User: The target is a DUF2442 domain-containing protein, with this sequence: MRTAVVYRTEAQKLKDEFEKANYNDAKDPQFEMCVFSDGKVAQRWLVGSGSCVWWDDIEDLYTVHIYAHPDYGTRVEWSDGKVEQL

The starting binder is a nanobody: AVQLQASGGGFVQPGGSLRLSCAASGFTSSIYGMGWFRQAPGKEREFVSYIKSSNGSTYYEDSVKGRFTISRDNSKNTVYLQMNSLRAEDTATYYCAANAARPGDSIRRLYWGQGTQVTVSS

Predicted starting complex, target first:
Amino acid sequence: MRTAVVYRTEAQKLKDEFEKANYNDAKDPQFEMCVFSDGKVAQRWLVGSGSCVWWDDIEDLYTVHIYAHPDYGTRVEWSDGKVEQL
Amino acid sequence: AVQLQASGGGFVQPGGSLRLSCAASGFTSSIYGMGWFRQAPGKEREFVSYIKSSNGSTYYEDSVKGRFTISRDNSKNTVYLQMNSLRAEDTATYYCAANAARPGDSIRRLYWGQGTQVTVSS
């Protein structure tokens, strides 16, 4: 089982006029995730309503929340100390 | 050239239904999945639904669960979004996207189609 915390480090550069009141603050963690031994992922949002989502695997989560937003500067900080800058 | 052709948008009253279609062509590599995103004026583009090519698993944004259904044809190159029980807040430009490798390298990206307008108003 592996866990991570995810940030959107460049989101404030999107020039959204509501960005200062927006959930996409660069300093705030956006969601946590737990990757189970069978590859399934539990995602818990740390912003907004705090919803929880199940995923078949991490590639589906990455597609929807990371690949769809290449300009967010998404950073994934894994519990073993590994960091992905996406 | 890679192309995503979306259609099926329109004007509908609250409680109504629409079906969006998106056909992918020109991809030289496998399409790993396809989906729908939407953008209302003054808001960021948001996730709506996604279908995984390998096993057909589906994902939905919470606000559309139980109202929208994503499906695909047997070729896996065309996806549909059946939108039922439409509400005013569903008004947006809907964009089809495909997850595939770029021509010329192996890096996966989302490729975007033109938007189709969905307007829900009394």

Where does it sit?

Expert: It covers a largely helical site. The target offers an acidic patch, D56, D57, E59 and D60, beside a less polar surface formed by W55, T63, V64, Y67 and A68. Numbering is sequential along each chain, with no antibody scheme. All structures and outcomes here are computed rather than measured, with each effect judged by comparing predicted interfaces.

User: What does Y59→K do in the first round?

Expert: Predicted binding is much weaker. In the binder's CDR2, Y59 rests against target W55 and D60 and hydrogen-bonds to D60 and the backbone of D56. With lysine, the nanobody cannot be placed reliably. A positive charge seems a poor replacement for the ring and hydroxyl, even beside acidic residues.

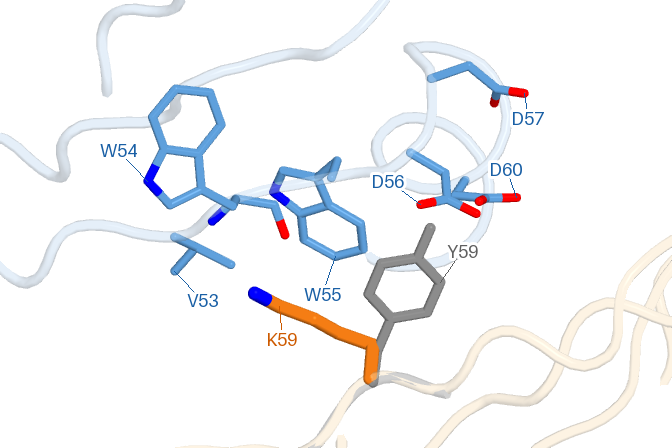
Y59→K is overlaid on the earlier pose, with the old side chain gray, the new one orange, and target V53 to D57 and D60 blue. Only one of the repeated predictions is pictured each time, with dashes for its possible hydrogen bonds; only those that persist from model to model count as bonds in the text.

User: And Y59→N?

Expert: It comes out far behind the starting design in the prediction. Asparagine can form hydrogen bonds, but probably lacks the reach to reproduce tyrosine's and the surface to cover target W55. Its pose is uncertain.

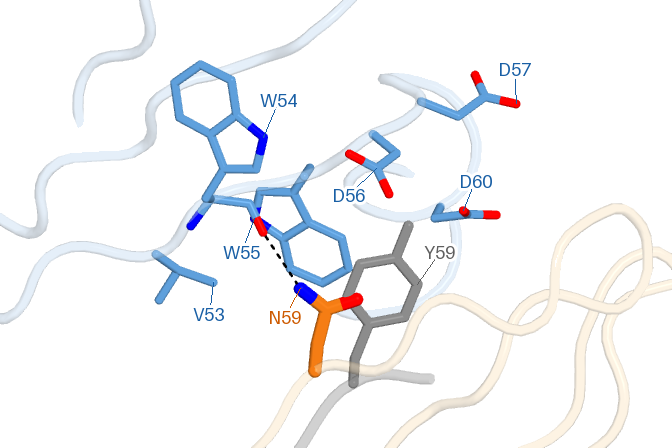
Y59→N is shown with target V53 to D57 and D60.

User: What about N99→E in CDR3?

Expert: This is predicted to be strongly deleterious. Binder N99 lies against target T63 and hydrogen-bonds to it, whereas the variant has no dependable pose. Glutamate is longer, loses the amide's hydrogen-bond donor and brings negative charge toward an acidic site, any of which could matter.

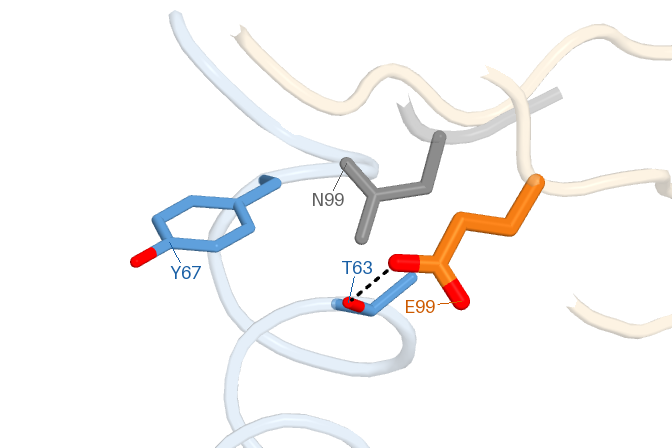
N99→E appears beside target T63 and Y67.

User: How does Y50→T fare in CDR2?

Expert: It is far inferior by the score. Binder Y50 covers T63 and V64 on the target helix. The short, branched threonine probably cannot fill that space, though the modelled placement is too uncertain to show it.

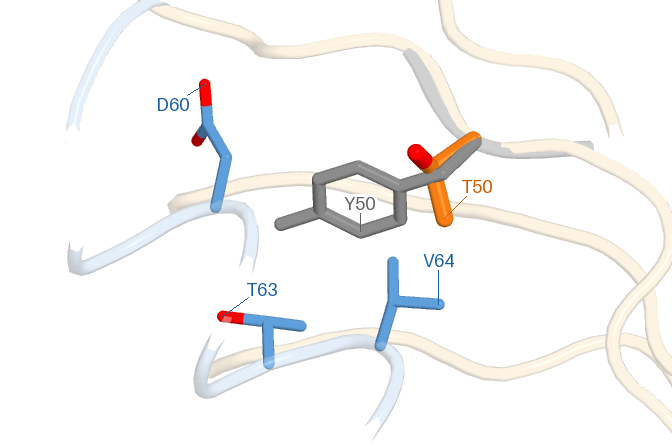
Y50→T is laid onto the earlier pose near target D60, T63 and V64.

User: And Y50→A?

Expert: Predicted binding is again much weaker. No trustworthy pose emerges, and a methyl group would presumably leave a gap where the ring meets target T63 and V64.

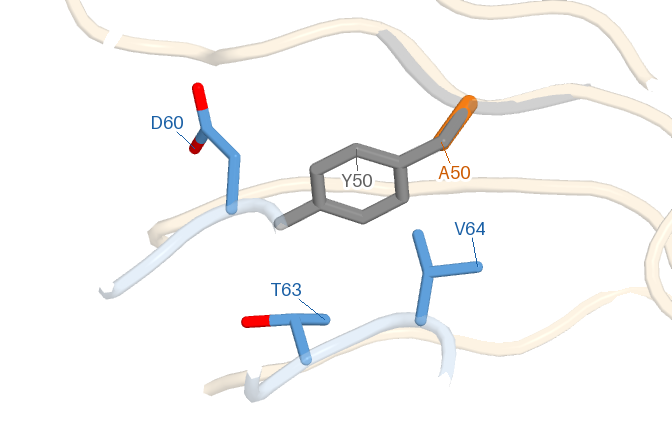
Y50→A is superimposed on the earlier pose with target D60, T63 and V64.

User: What happens with S57→R and Y59→D together?

Expert: The pair is predicted to diminish binding sharply. Both original CDR2 residues hydrogen-bond to target D56, and the variant has no reliable placement. Aspartate may be repelled by the acidic patch, and arginine may crowd it, but this round cannot separate their effects.

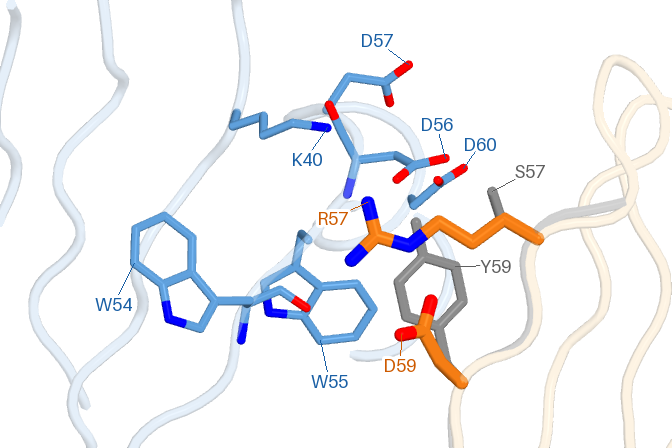
S57→R and Y59→D are overlaid on the earlier pose with target K40, W54 to D57 and D60.

User: What does Y50→L do?

Expert: It comes out behind the starting design, which remains the best design so far. Leucine is hydrophobic but may not match the flat ring's fit against target T63 and V64. With the pose uncertain, the contacts cannot explain why it costs less than threonine or alanine.

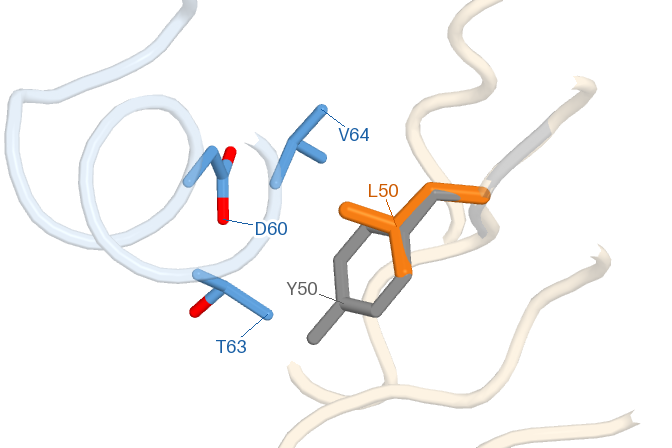
Y50→L is set on the earlier pose beside target D60, T63 and V64.

User: What about A101→S with G104→D in CDR3?

Expert: Predicted binding is stronger, and both substitutions carry forward. Neither position touches the target consistently, before or after, so direct contacts do not explain the gain. Replacing a flexible glycine could restrain the loop, but neither substitution can be credited alone.

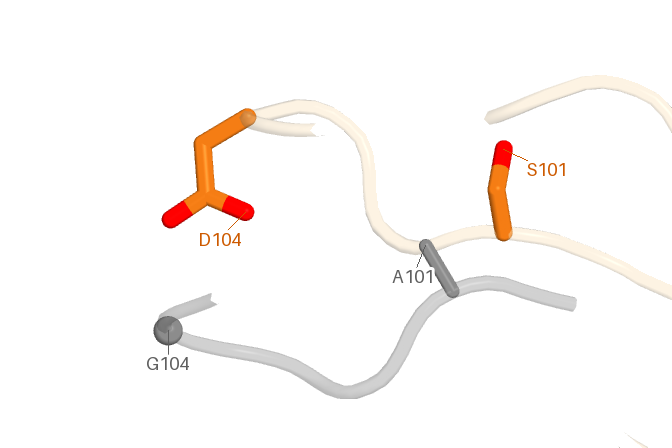
A101→S and G104→D are shown with no target residue close enough to draw.

User: On that background, how does Y59→V do?

Expert: It falls far behind the best design so far in the prediction. The nanobody has no convincing pose. Valine lacks both the ring that meets target W55 and a hydroxyl for hydrogen bonding, which suggests that hydrophobicity alone is insufficient here.

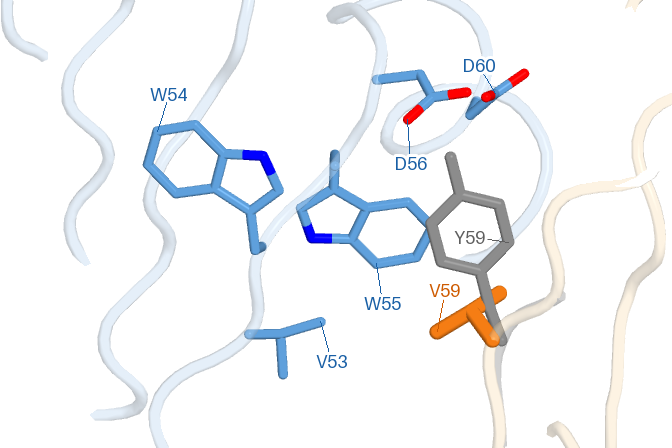
Y59→V is overlaid on the earlier pose with target V53 to D56 and D60.

User: And Y50→F?

Expert: The substitution is predicted to be highly deleterious. Phenylalanine retains the ring that lies on target T63 and V64, yet the placement becomes unreliable. The hydroxyl therefore seems important, although binder Y50 shows no steady hydrogen bond to the target that would explain why.

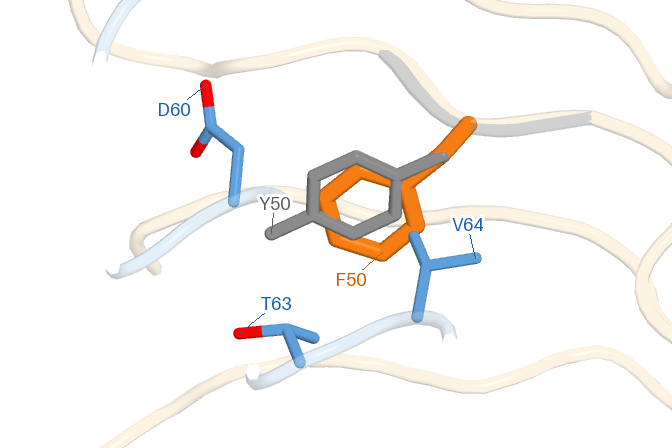
Y50→F is laid onto the earlier pose with target D60, T63 and V64.

User: What about Y59→E?

Expert: By the score, it is far inferior. No pose is dependable, but glutamate would plausibly give up the aromatic packing on target W55 while putting a negative charge near D56 and D60.

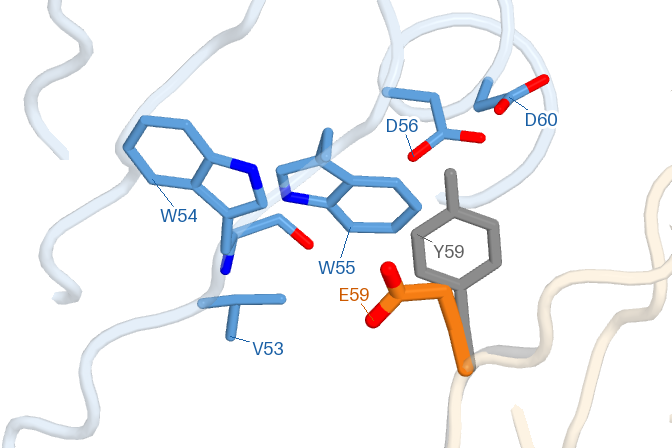
Y59→E is superimposed on the earlier pose near target V53 to D56 and D60.

User: How does Y32→R in CDR1 fare?

Expert: It is predicted to boost binding and joins the best design so far. Binder Y32 has no consistent target contact, and arginine only grazes target E59. Elsewhere, binder N99 gains a hydrogen bond to E59, while binder R108 recovers the salt bridge to E59 seen in the starting design and settles against target Y67. A hydrogen bond from binder D62 to target S51 disappears. The added positive charge may suit the acidic patch and help position CDR3.

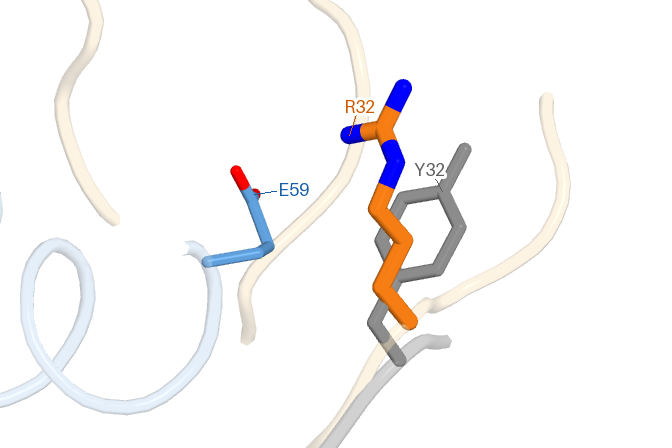
Y32→R appears with target E59.

User: What does S106→V do?

Expert: It is predicted to be about neutral, so serine stays. Neither side chain at this CDR3 position makes a lasting contact with the target, which may explain the tolerance.

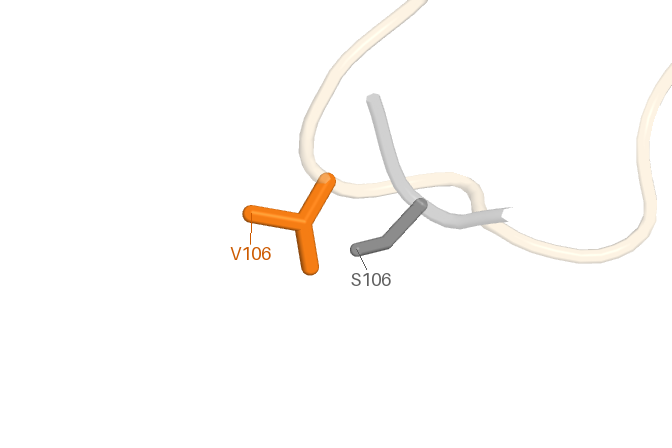
S106→V is shown with no target residue near enough to draw.

User: And R108→S, also in CDR3?

Expert: Predicted binding is much weaker. Arginine pairs with target E59 and leans on Y67, whereas serine scarcely reaches E59. Binder K52 also loses its salt bridge to target D56. The loss of both charge and length probably matters.

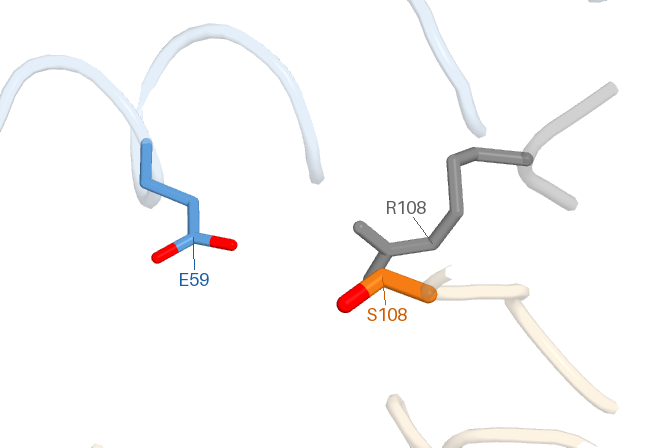
R108→S is shown near target E59, with the old binder laid onto the new pose.

User: What about R108→L?

Expert: This is predicted to diminish binding greatly. Leucine rests against target E59 but cannot form a salt bridge. The packing on target Y67 goes, as does binder N99's hydrogen bond to E59. Nonpolar bulk apparently cannot replace arginine's long, charged side chain.

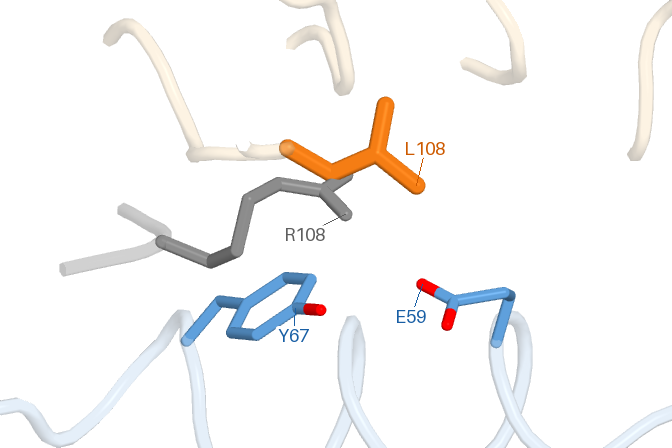
R108→L is shown near target E59 and Y67, with the old binder laid onto the new pose.

User: How does S57→T do?

Expert: It comes out roughly level in the prediction and is not kept. Serine's hydrogen bond to target D56 gives way to a glancing contact, while binder framework residue E44 gains packing against target E19. That hydrogen bond may be dispensable, or its loss may be offset.

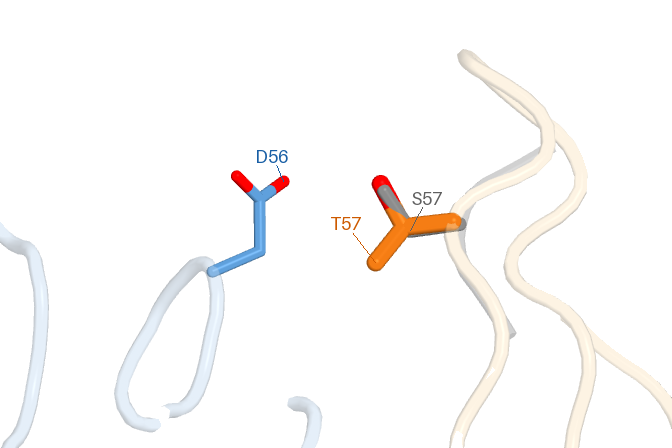
S57→T appears beside target D56.

User: Which design is best overall?

Expert: The one carrying Y32→R, A101→S and G104→D. Its predicted binding is much stronger than the starting design's, and its interface is modelled with confidence. Its sequence is: AVQLQASGGGFVQPGGSLRLSCAASGFTSSIRGMGWFRQAPGKEREFVSYIKSSNGSTYYEDSVKGRFTISRDNSKNTVYLQMNSLRAEDTATYYCAANASRPDDSIRRLYWGQGTQVTVSS

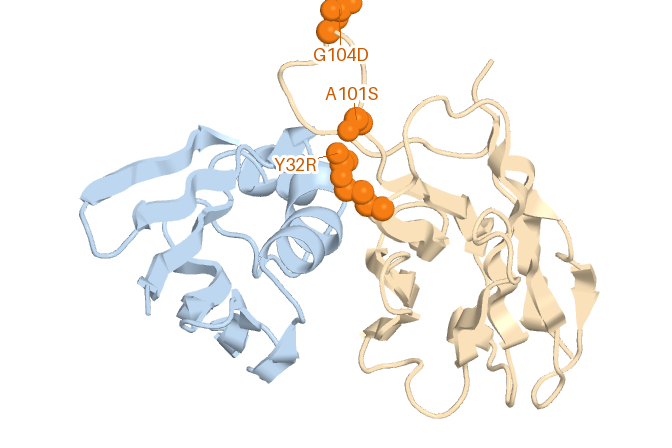
The final complex shows the target in pale blue and the binder in pale orange, with side chains that differ from the start as orange spheres.

User: What does this target want from a binder?

Expert: The predictions favor positive charges and hydrogen-bond donors facing the acidic patch. Binder K52 forms salt bridges with target D56, D57 and D60, and binder R108 with E59. Binder N55 and S57 hydrogen-bond to target D56, and binder N99 to E59 and T63.

They also favor tyrosine at binder positions 50 and 59, covering target T63 and V64, and W55 and D60, respectively. Nearby, binder F37, F47, L110 and W112 supply nonpolar packing across target V64, Y67 and A68, although these binder positions, like K52 and N55, go untested.

By these predictions, it is best to avoid replacing either tyrosine, even with phenylalanine at 50, putting an acid at 59 or 99, or trading R108 for a shorter, neutral side chain. The modelled gains come from loop positions with little direct contact, while the central interface residues stay unchanged.